Client: The target is a bacterial putative endonuclease: MEKYYVYLLVSLMDNSWYIGYTSNLDERIIQHNSGRTITTSKKMPWEILYYEVSFTKQDAIAREKYLKSGMGRRYLKNRLKNQLDF

The starting minibinder is: QELVYRDIPVRVDVERDGSGWKVLVTFRDPRDGVEVVVIGARVRDAPSPDEAIRVAVERALADL

Consultant: The structures and outcomes that follow are all model predictions, untested by experiment.

Client: What does Asp32→Thr/Val36→Ile/Ala56→Glu do to the binder?

Consultant: It comes out behind in the prediction, so the starting design remains the baseline. On the binder's fourth strand, Ile36 keeps valine's contact with target Tyr50 and also reaches target Glu52 and Arg79. Neither loop residue Thr32 nor helix residue Glu56 holds a steady contact. The contacts leave this setback unexplained.

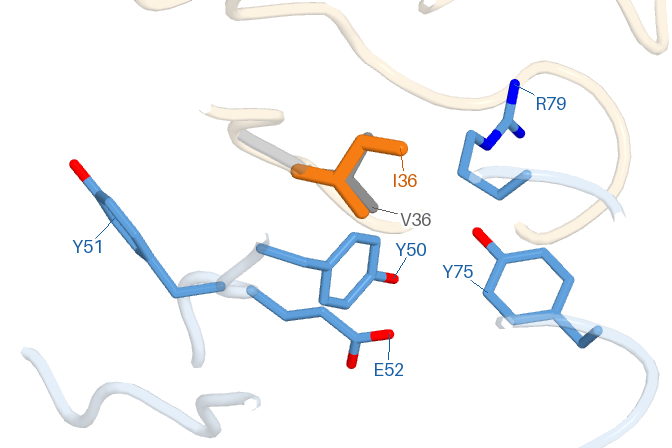
Val36→Ile is shown with the old side chain gray, the new one orange, and target residues including Tyr50, Glu52 and Arg79 blue. Throughout, dashed lines are the polar contacts of just the one model drawn; the text counts only contacts that most of the models share.

Client: How about Phe27→Tyr/Ala56→Arg/Asp63→Gln?

Consultant: The prediction puts this mutant far behind. In the baseline, the binder's Phe27, on the third strand, rests against target Arg79, while its Asp63, near the C-terminus, forms a salt bridge with that arginine. Neutral glutamine cannot keep the charge pairing, but with no reliable placement for the mutant, the cause is uncertain.

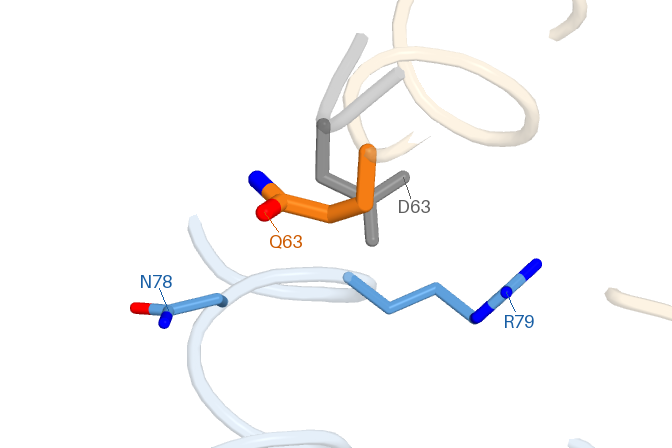
Asp63→Gln is shown beside target Asn78 and Arg79.

Client: And Ile39→Met/Arg59→Lys/Ala62→Pro?

Consultant: This comes out far behind, with no trustworthy binding arrangement. Binder Ile39 ordinarily lies along target residues Ile48 to Tyr51, and binder Arg59 touches target Asn82 from the helix. Methionine lacks the beta branching that favors strands, and proline could distort the helix end; either might contribute.

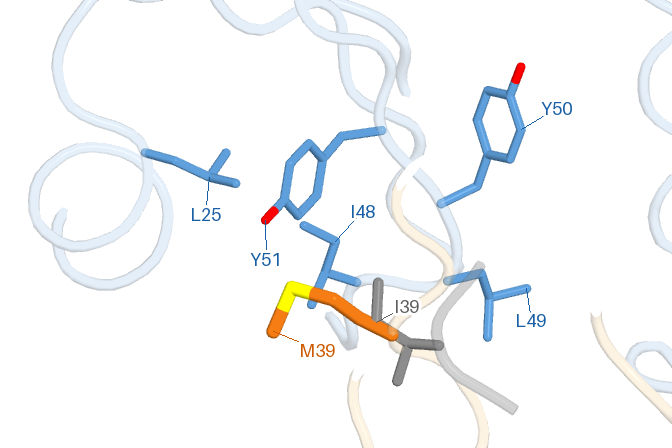
Ile39→Met appears with target Ile48, Leu49, Tyr50 and Tyr51.

Client: What happens with Ala62→Gly/Asp63→Glu/Leu64→Asn?

Consultant: It falls far behind in the prediction. Binder Glu63 keeps the negative charge yet loses the salt bridge to target Arg79, merely grazing target Lys81. The new Asn64 gains a backbone hydrogen bond with target Asn82, but binder Asp29 loses its hydrogen bond to target Tyr75, and binder Ile39 its packing against target Leu49. Charge alone appears insufficient at position 63.

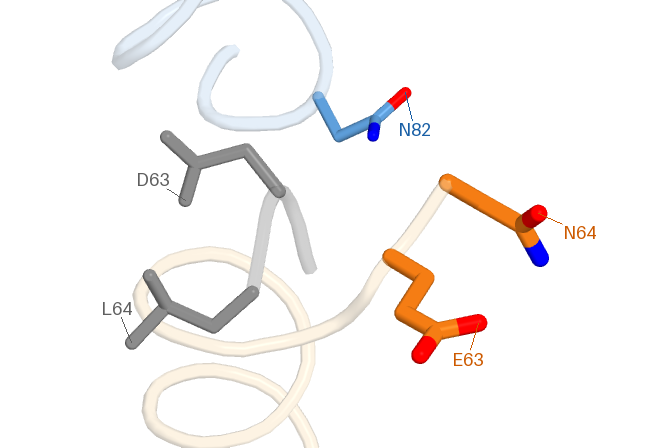
Asp63→Glu/Leu64→Asn is drawn near target Asn82, with the old binder laid onto the new pose.

Client: What about Ala56→Thr/Ala60→Gln/Leu64→Asp?

Consultant: That mutant ends up far behind and cannot be placed with confidence. Binder Ala60 sits close enough to target Arg79 for a backbone hydrogen bond, so the larger glutamine may crowd this spot. Ala56 and Leu64 have little or no target contact, though their edits could affect the binder's fold.

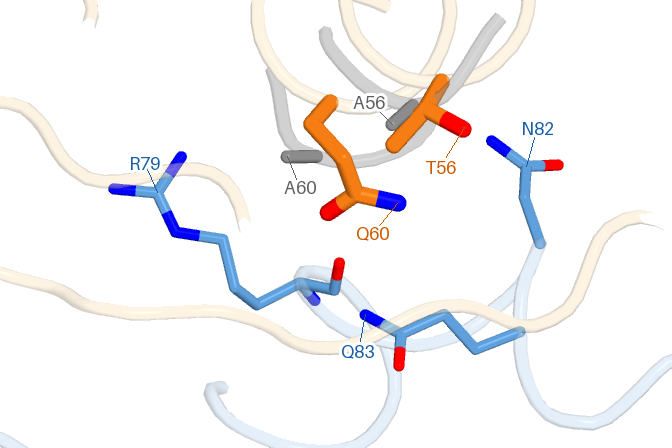
Ala60→Gln/Ala56→Thr is shown with target Arg79, Asn82 and Gln83.

Client: Where does Glu35→Leu/Val38→Ile/Ile39→Val land?

Consultant: Ahead in the prediction, and it becomes the baseline. All these edits sit on the fourth strand, which pairs with a target strand. Where Val38 meets only target Arg79, the longer Ile38 also reaches target Tyr50 and Leu80, plausibly filling hydrophobic space between strand and helix. Leu35 preserves the backbone bond and packing with target Val53. The smaller Val39 gives up target Tyr50, while binder Gly40 gains a backbone bond to target Leu49. No single edit can be credited.

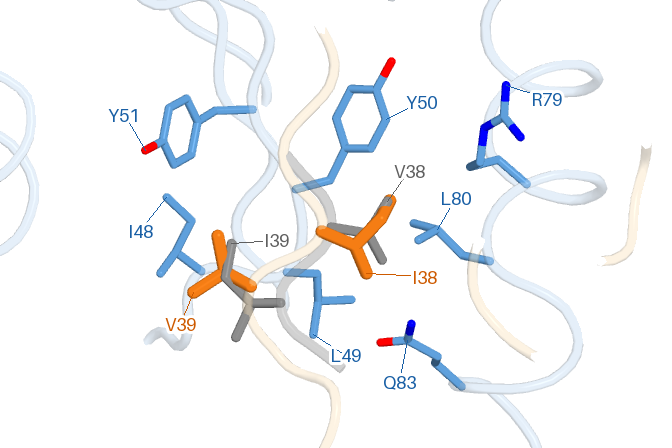
Ile39→Val/Val38→Ile appears among target residues including Leu49, Tyr50, Arg79 and Leu80.

Client: How does Asp32→Thr/Val36→Ser/Gly40→Val fare?

Consultant: It comes out ahead and takes over as the baseline. Ser36 still lies against target Tyr50 and adds a hydrogen bond that valine's side chain cannot make. Val40 trades glycine's backbone bond with target Leu49 for contact with target Gln83. Thr32 now leans on target Tyr75, although the same edit finds no steady partner in the earlier Ile36 mutant, so its value may depend on its neighbors.

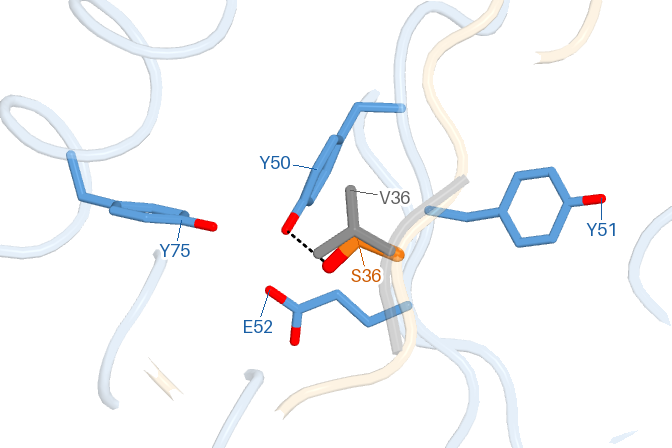
Val36→Ser is drawn with target Tyr50, Tyr51, Glu52 and Tyr75.

Client: And Leu35→Glu/Val37→Thr/Asp63→Asn?

Consultant: The prediction leaves it far behind. Glu35 loses leucine's backbone bond and packing with target Val53, though glutamate holds both in the starting design. Neutral Asn63 exchanges the salt bridge with target Arg79 for contacts with target Asn78 and Lys81. Thr37 retains valine's contacts with target Tyr51, but binder Ser36 loses its hydrogen bond. The losses probably add up.

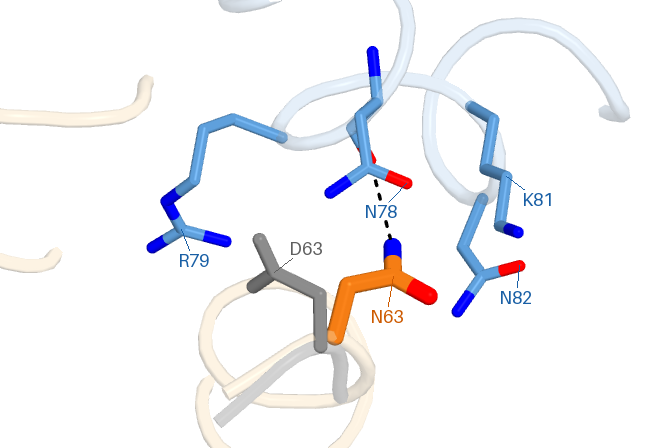
Asp63→Asn is shown near target Asn78, Arg79, Lys81 and Asn82.

Client: What comes of Ile38→Val/Val40→Ser/Asp63→Glu?

Consultant: This mutant lands far behind. Val38 touches the same target residues as isoleucine, and Ser40 replaces packing on target Gln83 with a hydrogen bond. Glu63 again misses the salt bridge to target Arg79, suggesting that its extra carbon misplaces the charge, though the smaller side chains at 38 and 40 may also matter.

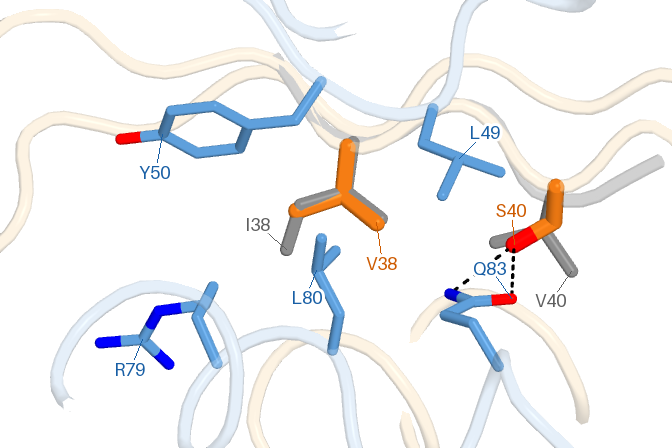
Ile38→Val/Val40→Ser appears with target Tyr50, Arg79, Leu80 and Gln83.

Client: What about Ile38→Gly/Val39→Ala/Arg42→Met?

Consultant: Far behind in the prediction, with no dependable placement. In the baseline, binder Ile38 fits against target Tyr50, Arg79 and Leu80, binder Val39 covers target Ile48 and Leu49, and binder Arg42 forms a salt bridge with target Glu47. The edits remove hydrophobic bulk, strand-favoring branches and a charge together, and any of these could be responsible.

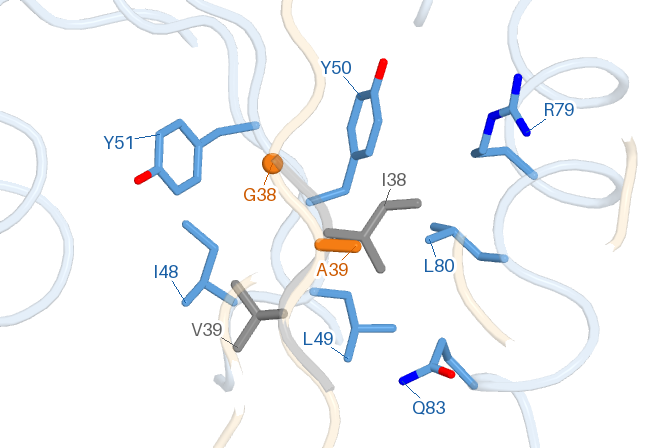
Ile38→Gly/Val39→Ala is laid onto the earlier design's pose, beside target Ile48, Leu49, Tyr50 and Leu80.

Client: How does Phe27→Tyr/Ala41→Arg/Asp63→Pro compare?

Consultant: The prediction puts it ahead, making it the new baseline. Where Ala41 only brushes target Glu47, the long, positive Arg41 packs against it and forms a salt bridge. Pro63 gives up the charge pairing with target Arg79 but rests against that residue and target Lys81, so an acid is apparently not essential here. Tyr27 has less contact with target Arg79 than phenylalanine. The new salt bridge is a plausible source of the gain, but no mutant isolates it.

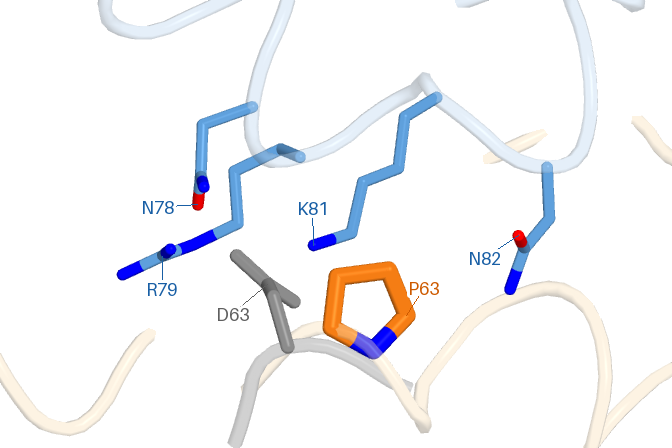
Asp63→Pro is drawn beside target Asn78, Arg79, Lys81 and Asn82.

Client: And Leu24→Pro/Val37→Gly/Arg41→Leu?

Consultant: It comes out far behind, and its position on the target is uncertain. Leucine cannot reproduce binder Arg41's salt bridge with target Glu47, and glycine removes the side chain that binder Val37 lays on target Tyr51. Binder Leu24 hardly meets the target, but proline there could disrupt the third strand.

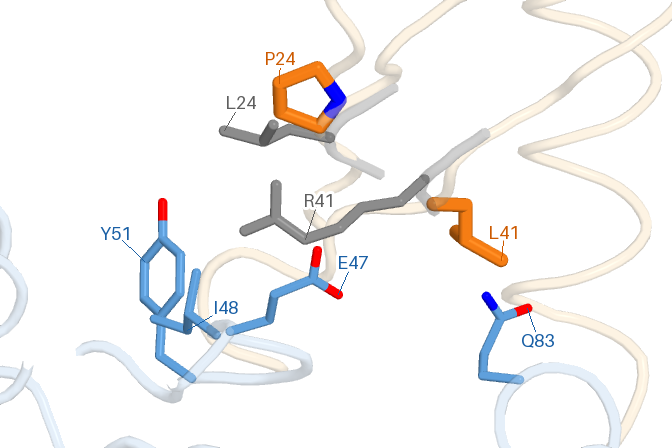
Arg41→Leu/Leu24→Pro is laid onto the earlier design's pose, near target Glu47, Ile48 and Tyr51.

Client: Where does Val37→Pro/Val40→Tyr/Arg42→Lys stand?

Consultant: Far behind the baseline, without a convincing predicted complex. Binder Val37 pairs its backbone with target Tyr51, and proline, lacking an amide hydrogen, probably interrupts that pairing. Tyrosine may also be too bulky where binder Val40 meets target Gln83. Lys42 at least keeps the charge that suits target Glu47.

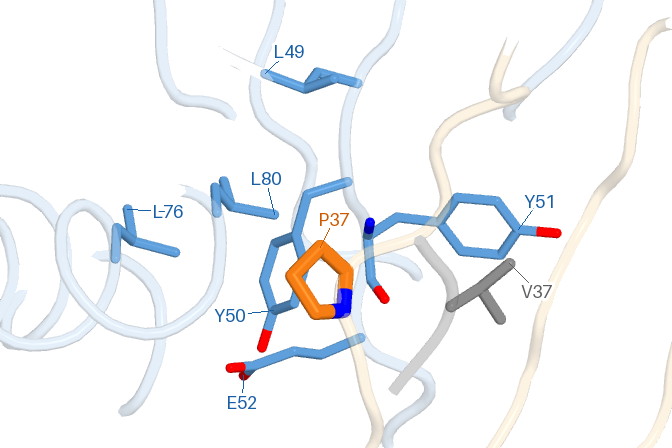
Val37→Pro is laid onto the earlier design's pose, alongside target Leu49, Tyr50, Tyr51 and Glu52.

Client: What does Tyr27→Asp/Thr32→Leu/Val37→Met do?

Consultant: It drops far behind in the prediction, and its contacts cannot be read reliably. Unbranched methionine may suit the strand beside target Tyr51 less well than valine, and leucine may fit differently where binder Thr32 meets target Tyr75. Binder Tyr27 only skims target Arg79, so any harm from aspartate might lie within the binder's fold.

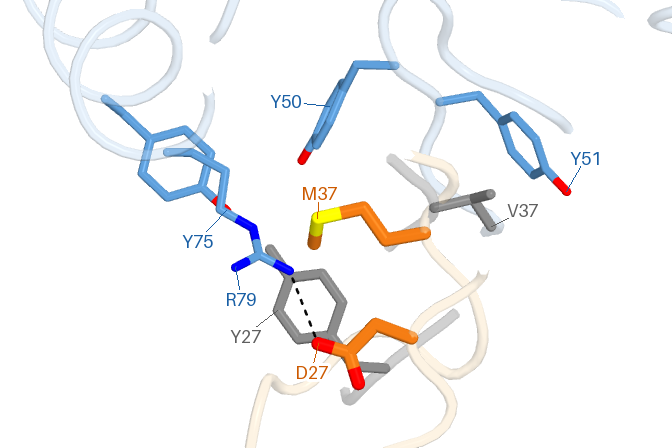
Val37→Met/Tyr27→Asp is shown with target Tyr50, Tyr51, Tyr75 and Arg79.

Client: How about Leu35→Ala/Arg41→Lys/Arg42→His?

Consultant: This one comes out behind. Ala35 keeps the backbone bond to target Val53 but lacks leucine's packing against target Val53 and Phe55. Lys41 maintains the salt bridge with target Glu47, whereas the shorter, mostly neutral His42 loses its own. Binder Thr32 also slips off target Tyr75. These lost contacts likely explain the decline.

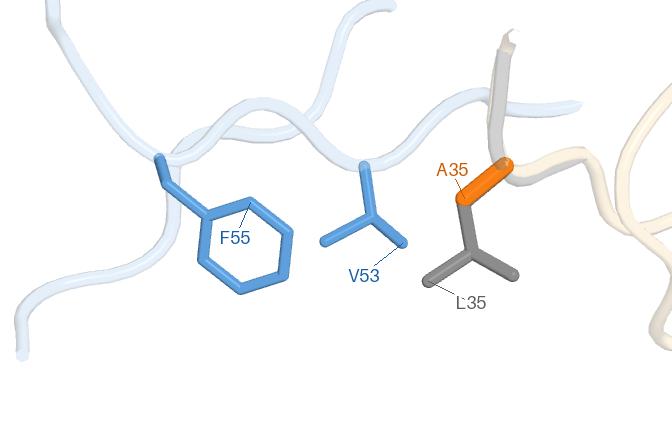
Leu35→Ala appears next to target Val53 and Phe55.

Client: And Leu35→Ile/Ile38→Trp/Ala60→Asp?

Consultant: The prediction places it far behind, with no reliable fit. Binder Ile38 nestles among target Tyr50, Leu80 and Gln83, where tryptophan is probably too large. Aspartate is also a poorer helix former than Ala60, and Ile35 changes the shape facing target Val53 and Phe55, so the blame may be shared.

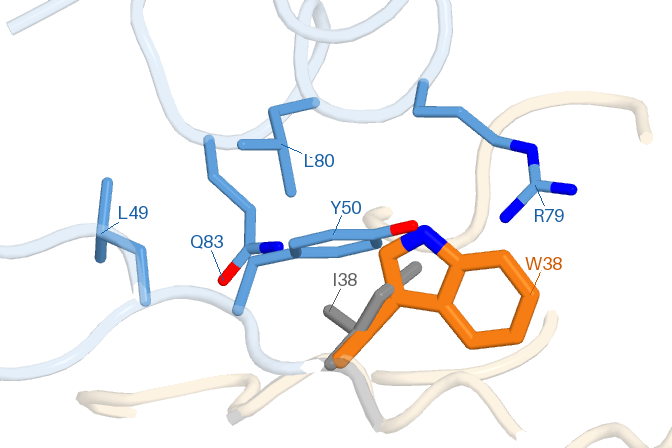
Ile38→Trp is drawn among target Tyr50, Arg79, Leu80 and Gln83.

Client: Which design is best overall?

Consultant: The current baseline, which comes out far ahead of the start in the prediction. It carries Phe27→Tyr/Asp32→Thr/Glu35→Leu/Val36→Ser/Val38→Ile/Ile39→Val/Gly40→Val/Ala41→Arg/Asp63→Pro.

Its sequence is: QELVYRDIPVRVDVERDGSGWKVLVTYRDPRTGVLSVIVVRRVRDAPSPDEAIRVAVERALAPL

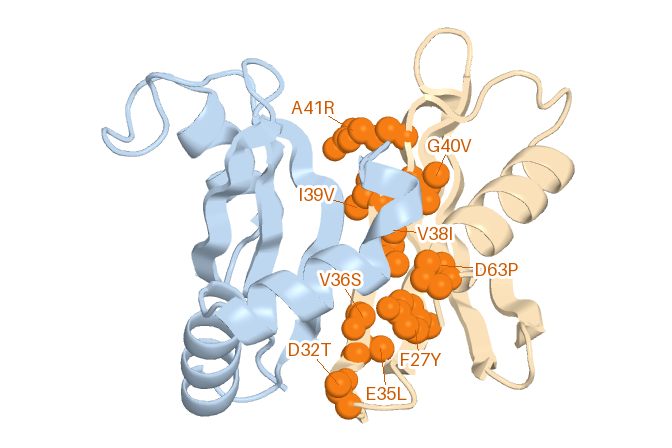
The whole final complex is shown with the target pale blue, the binder pale orange, and side chains that differ from the start as orange spheres.

Client: So what does this target want from a binder?

Consultant: The predictions favor a strand whose positions 35, 37 and 39 pair through the backbone with target Val53, Tyr51 and Leu49. Medium-sized hydrophobic side chains suit it: leucine at 35, isoleucine at 38, and valine at 37, 39 and 40. A small hydroxyl at 36 suits target Tyr50, and long, positive side chains at 41 and 42 suit target Glu47.

Along the target's helix, they favor an acid at binder position 29 for target Tyr75 and Arg79, threonine at 32 against target Tyr75, arginine at 59 by target Asn82, and proline or aspartate at 63 against target Arg79.

They disfavor glycine or proline in the middle of the pairing strand, much larger side chains at 38 or 60, and glutamate or amides at 63. Because the edits come in groups, each preference remains an inference.